A protein that binds an exposed helix has to cover its nonpolar side chains while accommodating the charged and polar groups beside them. The site considered here, on a MobA/MobL family protein, posed that problem: isoleucine, leucine and phenylalanine shared a helix with arginines and an aspartate, and a second helix brought histidines alongside.

Target sequence: MSIQNDLRRAFELASLKREAKFILTPREWKTYQDIVKVHEARRVHEDKAYRNEFDTRVEMARRRIINEAGRKNKDLKPRFLGRDALNKDDINRQAVRDVQHAHHRRLAAIDKMQAREIKRLIDTCQHARAKSRQLHEDFSRAADRRSGIERRNKSEPQARQLHRSPSLKRSRQP

Starting design, a 77-residue minibinder: EEDIYELLDRISRLIDEIFEDVDDPATARRVDRIIAYIFDAFFEGSGGHGDGDPEIDPDTLRRLAEALREFLRRLRR

Here is the predicted structure of the unmutated complex.
């Protein structure tokens, strides 16, 4: 298991949730909340299943380990005194580790899907805003040509949070 | 002590808490860069790659958690 990848995924998900907080409208926020709720339910379900099915999962992992070892030994007679063979305790310990690892991979997969859905929502919403802004600008240009009125500034409909052309173009450099 | 999965969970919660306290986009971008820098500082020299059995030192994870906790404390000041 890659610890770095797990940490990067956690960072990415937190960053996406923060971005959603600043970008989404109240309507879009409802969709975000539904996404989060679905994936939280999936995590709770997997955690509950893991606890309830732990012994079964370990037994299935033991079978897999034993079958793999048997397949490797089929072509050769046992040439050891039993000390080289997988003993019962080693098999059980490996099976437990395998089950723990698989559980955490399932949780990581749920988190990865959540991040993908949140990013898709953010990208969709930002694209829709960009398109709406373009249509508004196109309509304003058509209105100006039709009326013959010289335009003094483009900041009018969005006045309050504007930061229209000058401040936007001068918006900061880090 | 804490096993690796508990440490990962604690680190994840710390990251969530750091972002919960951020209220504006400029600060959020600055925090984003700082956390990425902290991650890079802890993992660039780890050498957990390229040997057939990657190993993460639990002390490295503990120090990362402490660095994030200290950052959160300074952010809340």
């Amino acid at each position: 298991m890659s610890i770095q990848n797990d940490l990067r995924r956690a960072f990415e998900l937190a960053s996406l949730k923060r971005e959603a907080k600043f970008i989404l409208t109240p309507r879009e926020w409802k969709t975000y909340q539904d996404i989060v709720k679905v994936h939280e339910a999936r995590r709770v379900h997997e955690d509950k299943a893991y606890r309830n099915e732990f012994d079964t999962r370990v037994e299935m992992a033991r079978r897999r380990i034993i079958n793999e070892a048997g397949r490797k030994n089929k072509d050769l007679k046992p040439r050891f005194l039993g000390r080289d063979a997988l003993n019962k305790d080693d098999i059980n310990r490996q099976a437990v580790r395998d089950v723990q690892h698989a559980h955490h991979r399932r949780l990581a997969a749920i988190d990865k899907m959540q991040a993908r859905e949140i990013k898709r929502l953010i990208d969709t919403c930002q694209h829709a805003r960009a398109k709406s802004r373009q249509l508004h600008e196109d309509f304003s240009r058509a209105a100006d040509r039709r009326s013959g009125i010289e335009r003094r500034n483009k900041s009018e409909p969005q006045a309050r949070q504007l930061h229209r052309s000058p401040s936007l173009k001068r918006s900061r450099q880090p | 002590e804490e096993d690796i999965y508990e440490l990962l969970d604690r680190i994840s919660r710390l990251i969530d808490e750091i972002f919960e306290d951020v209220d504006d986009p400029a600060t959020a971008r600055r925090v984003d860069r700082i956390i990425a820098y902290i991650f890079d500082a802890f993992f660039e020299g780890s050498g957990g790659h390229g040997d057939g059995d990657p190993e993460i030192d639990p002390d490295t994870l503990r120090r990362l958690a402490e660095a994030l906790r200290e950052f959160l404390r300074r952010l809340r000041r």

All structures and outcomes were computed, and none was confirmed by experiment. In the starting model, binder helices 1 and 2 ran along the target from I3, past L7 and F11, to R18 and F22. Each step made one substitution in the incumbent, the best design up to that point, and was judged against it.

The first step, D40E, lengthened an acidic side chain on binder helix 2 that only grazed target R8. Predicted binding was essentially unchanged, and the starting design remained the incumbent. E40 found no lasting partner. Binder D9 gained a salt bridge to target R43, while binder D32 and A36 lost contacts with target S15 and F11, respectively, so the gains and losses may have cancelled.

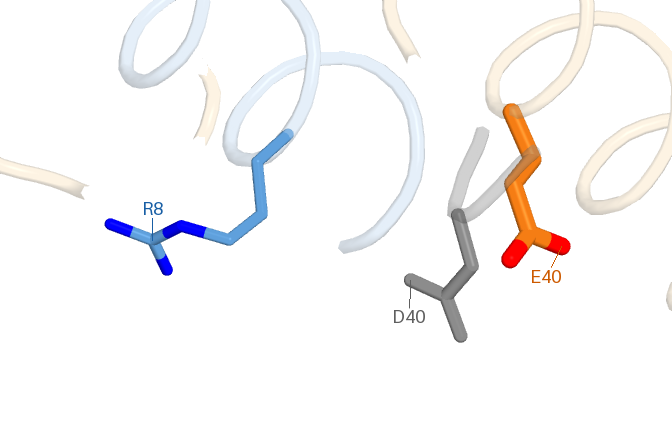
D40E is shown beside target R8, with the old side chain gray, the new one orange and target residues blue. Only one of the repeated predictions is pictured each time, with dashes for its possible hydrogen bonds; a bond that most other predictions lack is treated as absent in the text.

On helix 1, I4V removed one carbon from a side chain resting against target I3. This made little difference to predicted binding, and I4 was retained. Valine still reached target I3, which suggested that the extra carbon was dispensable.

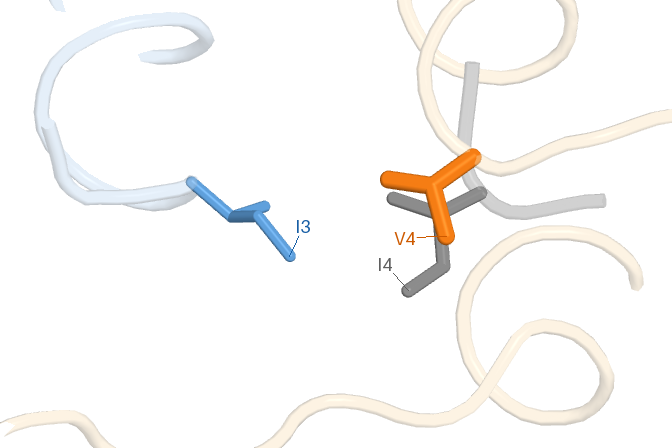
I4V is shown with target I3.

The neighboring binder residue, Y5, lay against target M1 and H104, and Y5R exchanged its ring for a flexible, positively charged side chain. Predicted binding was greatly reduced, and the substitution was discarded. The variant could not be placed reliably on the target. Loss of a flat surface against the histidine was a plausible cause, although the added charge may also have mattered.

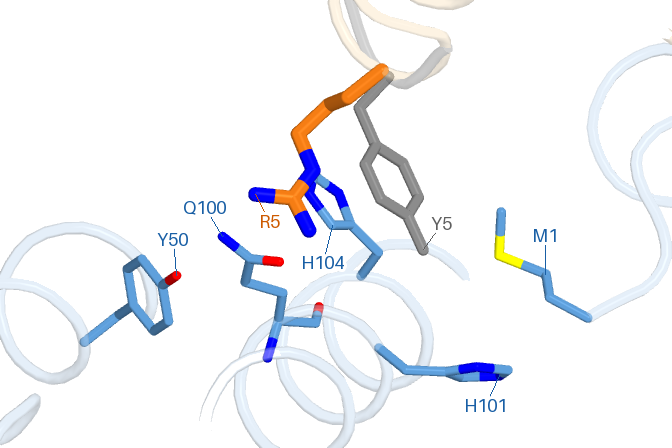
Y5R is overlaid on the earlier design's pose, near target M1, Q100, H101 and H104.

Y5L put an uncharged, aliphatic side chain in place of the same tyrosine next to target M1 and H104. The result was reduced predicted binding, so Y5 stayed. The modelled arrangement was again uncertain. Together, the two variants suggested that a nonpolar residue was less disruptive here than a charged one, but could not stand in for tyrosine's ring or hydroxyl group.

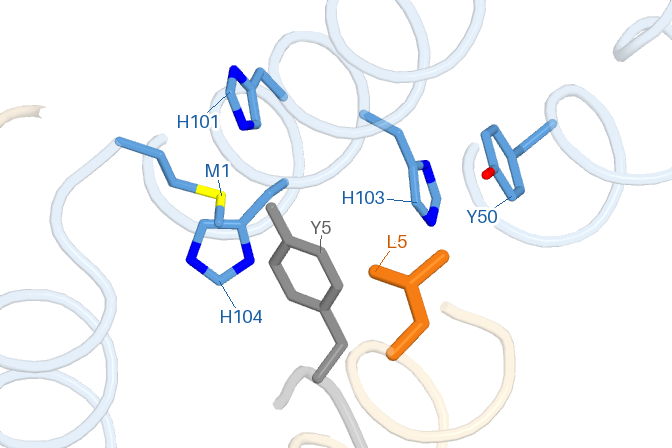
Y5L is shown with target M1, H101, H103 and H104.

On helix 2, A28W introduced a bulky indole where a methyl group had met target R18. Predicted binding fell sharply, and alanine was kept. No dependable pose emerged to show the cause, but tryptophan probably needed more room than was available between the helices.

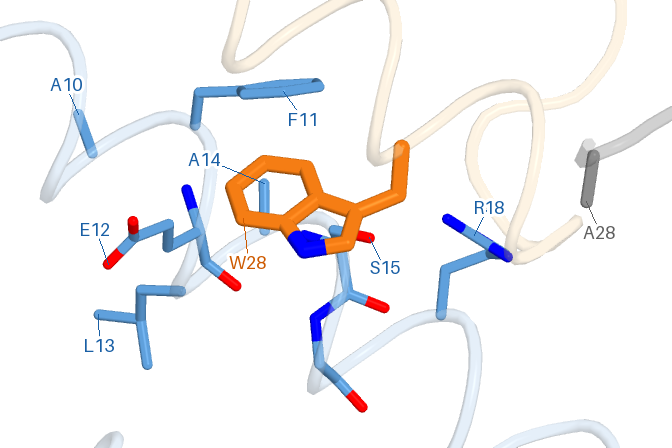
A28W is overlaid on the earlier design's pose, with target residues including F11, A14, S15 and R18.

D32K reversed the charge of a helix 2 residue that had formed a hydrogen bond to target S15 and a salt bridge with target R18. Predicted binding was greatly improved, and the variant became the incumbent. K32 lay against target F11, and binder F19 and V22 gained backbone hydrogen bonds to target R18. Binder A28 lost its contact with that arginine, and binder I56 parted from target I3.

Lysine's methylene chain can cover an aromatic ring while leaving its charge in solvent. Removing the aspartate may also have freed target R18 to engage the backbone at the end of binder helix 1. The substitution did not separate these effects, but it showed that a modelled salt bridge need not be the best use of a position.

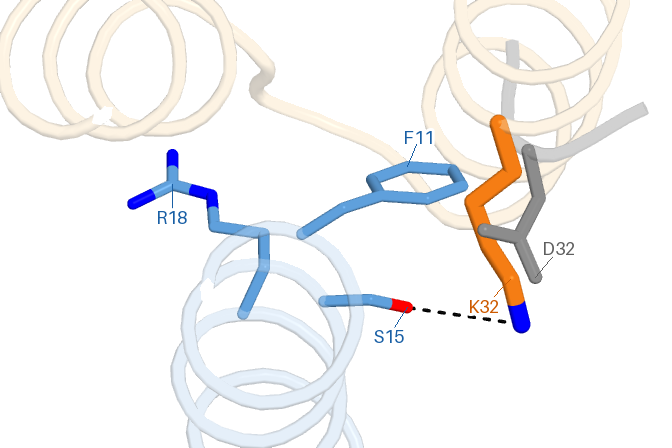
D32K is shown with target F11, S15 and R18.

With K32 in place, L8F enlarged a helix 1 residue that touched target I3 and L7. This step improved predicted binding and was carried forward. F8 kept the contact with target L7 and reached D6 and H104, while binder Y5 took up a contact with target I3. The larger ring apparently helped by spanning both target helices.

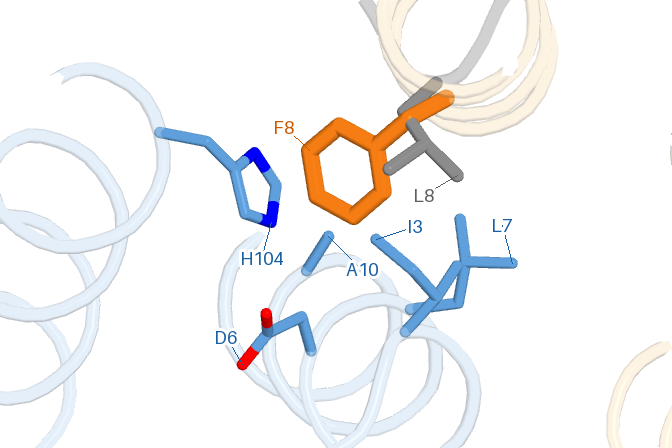
L8F is shown among target I3, D6, L7, A10 and H104.

In the loop after binder helix 2, S46A removed the hydroxyl from a residue in marginal contact with target Q4 and R8. Predicted binding stayed about level, leaving the incumbent with F8 and K32 in place. A46 made no persistent target contact. The salt bridge from binder D23 to target R18 and the contact of binder F43 with target L7 also disappeared, and the contacts did not explain why this cost so little.

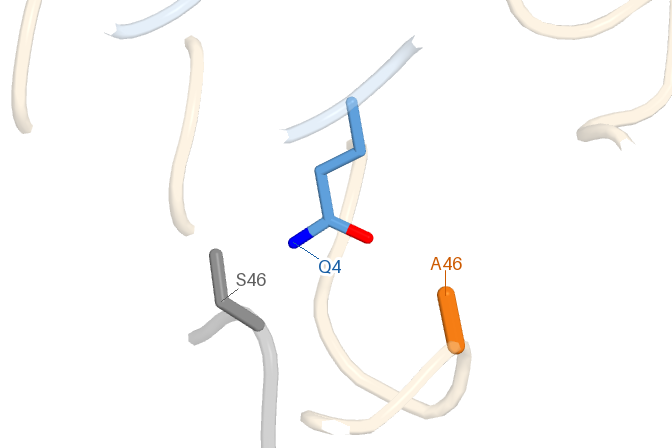
S46A is shown near target Q4, with the old binder superimposed on the new pose.

K32P placed proline within helix 2, replacing the lysine that lay against target F11. Predicted binding was reduced, and lysine was retained. P32 still touched F11, but binder E20 lost a backbone hydrogen bond to target R18, and binder A28 replaced P25 against target F22. Proline lacks the amide hydrogen used in helical hydrogen bonding, so it may have distorted this end of the interface.

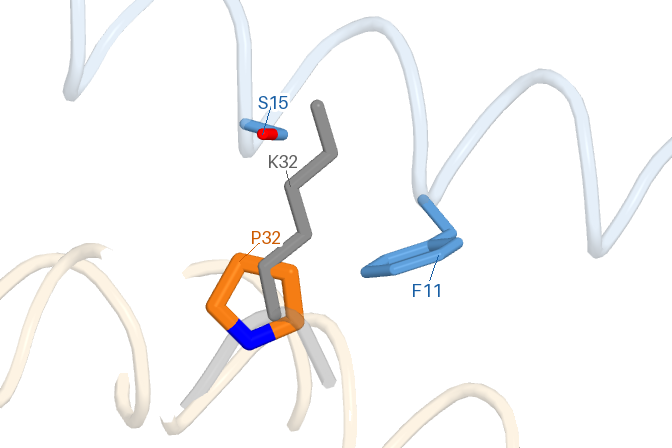
K32P is shown with target F11 and S15.

Binder F19 touched target F11, A14, S15 and R18 and made a backbone hydrogen bond to R18. When F19M replaced its ring with a flexible thioether, predicted binding was effectively unchanged, and the incumbent stood. M19 kept the contacts with target A14 and R18, including the hydrogen bond, but no longer reached F11 or S15. Binder K32 picked up target S15, and binder A36 lost target F11. A ring thus appeared optional at position 19.

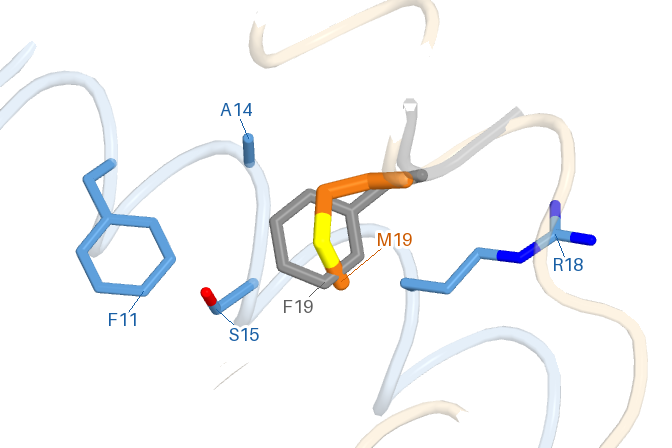
F19M is shown with target F11, A14, S15 and R18.

In the loop between binder helices 1 and 2, D23F exchanged an aspartate paired with target R18 for a nonpolar ring. A large reduction in predicted binding followed, and D23 stayed. The variant had no well-defined placement. Because the salt bridge had vanished at little cost with S46A, its loss alone seemed an insufficient explanation. Phenylalanine may also have crowded the site or disfavored a turn that suited aspartate.

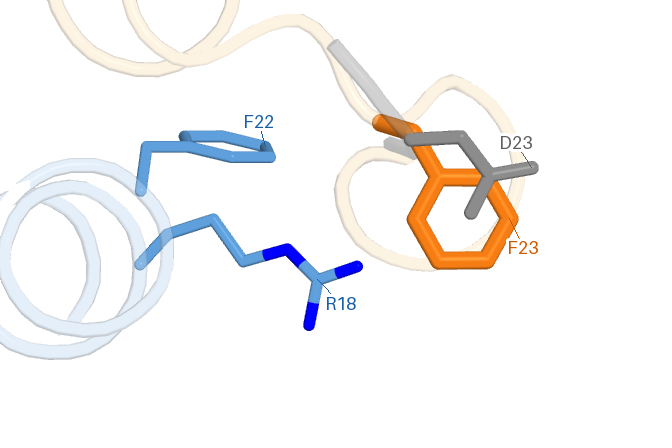
D23F is overlaid on the earlier design's pose, beside target R18 and F22.

F39M altered a helix 2 residue that lay across target L7, R8 and F11. Predicted binding held steady, and the substitution was not adopted. Methionine reached the same target residues, and binder K32 added a contact with target S15. A long, pliable nonpolar chain seemed to fill this space about as well as the ring.

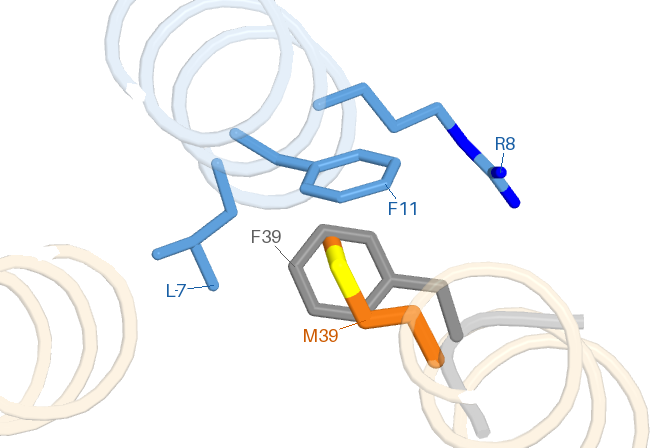
F39M is shown with target L7, R8 and F11.

One turn farther along, F43V put a short, branched side chain where phenylalanine had covered target Q4 and L7. It strongly reduced predicted binding and was rejected. V43 touched only Q4, and the binder shifted on the target. Binder Y5 lost target Q100, binder F8 lost target H104, and binder E20 lost its backbone hydrogen bond to target R18. Such widespread losses suggested that the bulk of F43 helped set the orientation of the whole binder.

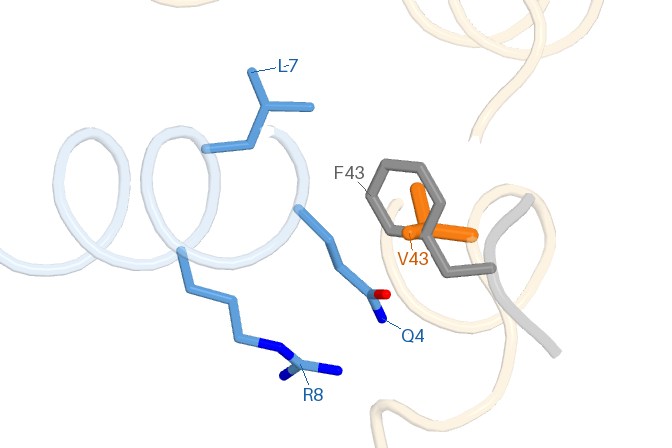
F43V is shown with target Q4, L7 and R8.

I35V trimmed one carbon from a helix 2 residue in contact with target F11. Predicted binding dropped steeply, so isoleucine was kept. V35 had no stable contact with the target, and the binder settled in a different position. The missing carbon was probably needed to reach the ring, though valine's weaker preference for helices may have contributed.

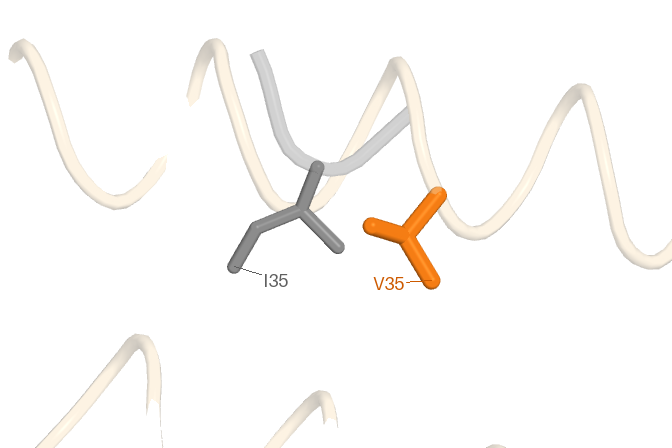
I35V is shown with the old binder superimposed on the new pose and no target residue near enough to draw.

F19Y added a hydroxyl to the binder ring that met target F11, A14, S15 and R18. There was no appreciable change in predicted binding, and F19 remained. Tyrosine preserved those contacts and the backbone hydrogen bond. Binder V22 came to rest against target R18, while binder D23 lost its salt bridge to it. As with methionine, the position seemed to accept a large side chain that maintained contact with target A14 and R18.

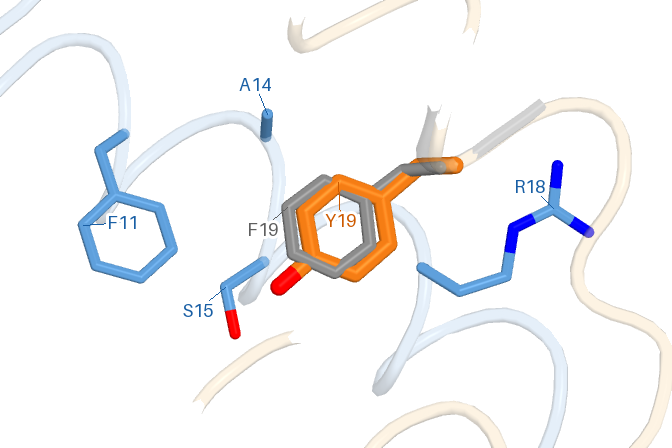
F19Y is shown with target F11, A14, S15 and R18.

On helix 1, I15V shortened another isoleucine that rested on target F11. Predicted binding was greatly reduced, and the incumbent was retained. V15 no longer held a target contact and the binder moved, separating its Y5 from target I3 and Q100 and its F8 from target H104. Taken with I35V, this implied that both binder helices needed a close fit around target F11. The same truncation had been tolerated at binder position 4, where valine still reached its partner.

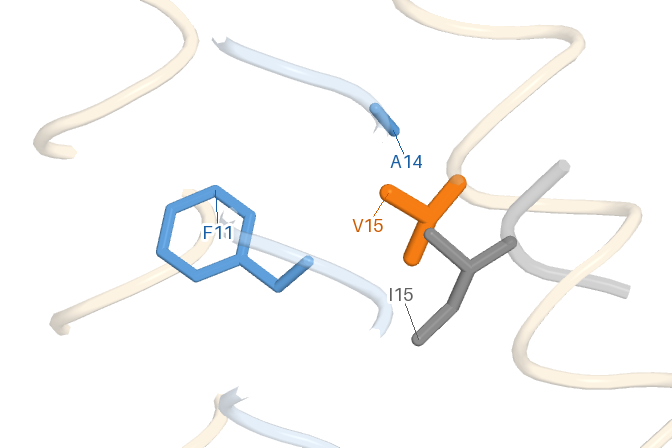
I15V is shown with target F11 and A14.

In the incumbent, binder D40 now formed a salt bridge with target R8, and D40Y replaced it with a large, neutral aromatic residue. The step reduced predicted binding severely and was not kept. The complex could not be modelled with confidence. Since glutamate had been tolerated, albeit in the starting design, lost negative charge or added bulk was the likely cause.

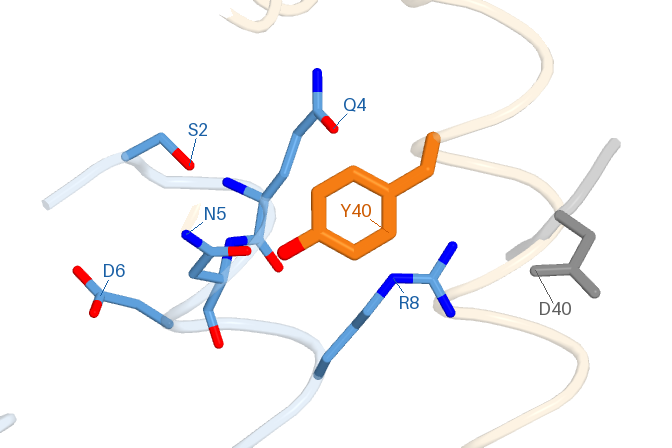
D40Y is overlaid on the earlier design's pose, near target Q4, N5, D6 and R8.

F8Y added a hydroxyl to the binder ring lying against target D6, L7 and H104. Predicted binding was about the same, and F8 was retained. Y8 touched the same residues, consistent with the ring supplying the useful contact and the hydroxyl adding little.

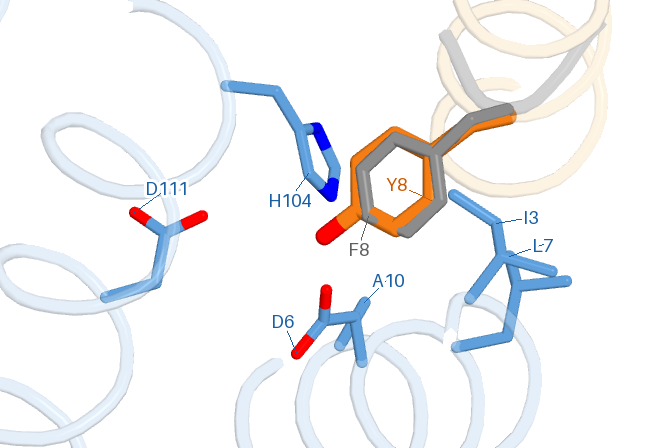
F8Y is shown with target residues including D6, L7, H104 and D111.

The best design overall carried L8F and D32K. Its predicted binding was greatly improved over that of the starting design, and its interface was modelled with confidence.

Final sequence: EEDIYELFDRISRLIDEIFEDVDDPATARRVKRIIAYIFDAFFEGSGGHGDGDPEIDPDTLRRLAEALREFLRRLRR

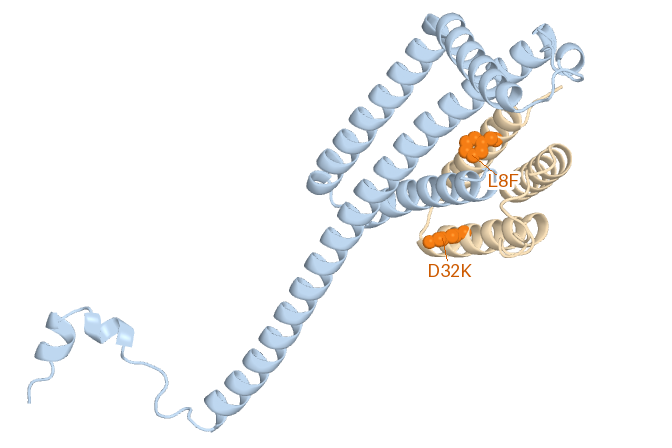
The final complex is shown with the target pale blue, the binder pale orange and the side chains introduced by L8F and D32K as orange spheres.

Taken together, the predictions favored a binder that fitted closely around target L7 and F11. Binder I15 and I35 needed the reach of isoleucine to meet target F11, and the large ring of binder F43 suited target Q4 and L7. Toward target H104, the preference was for aromatic residues: phenylalanine or tyrosine at binder position 8, and tyrosine at position 5, which also hydrogen-bonded to target H101 in the final model. At position 32, lysine against target F11 was preferred to aspartate, with target R18 held instead by the backbone of binder F19, E20 and V22 and by the side chain of D23. There was latitude for valine at binder position 4, methionine or tyrosine at 19, methionine at 39 and alanine at 46.

The predictions argued against shortening binder positions 15, 35 or 43 to valine, replacing Y5 with leucine or arginine, and placing tryptophan at 28 or proline at 32. They also favored keeping acidic side chains, rather than aromatic ones, at binder positions 23 and 40, opposite target R18 and R8.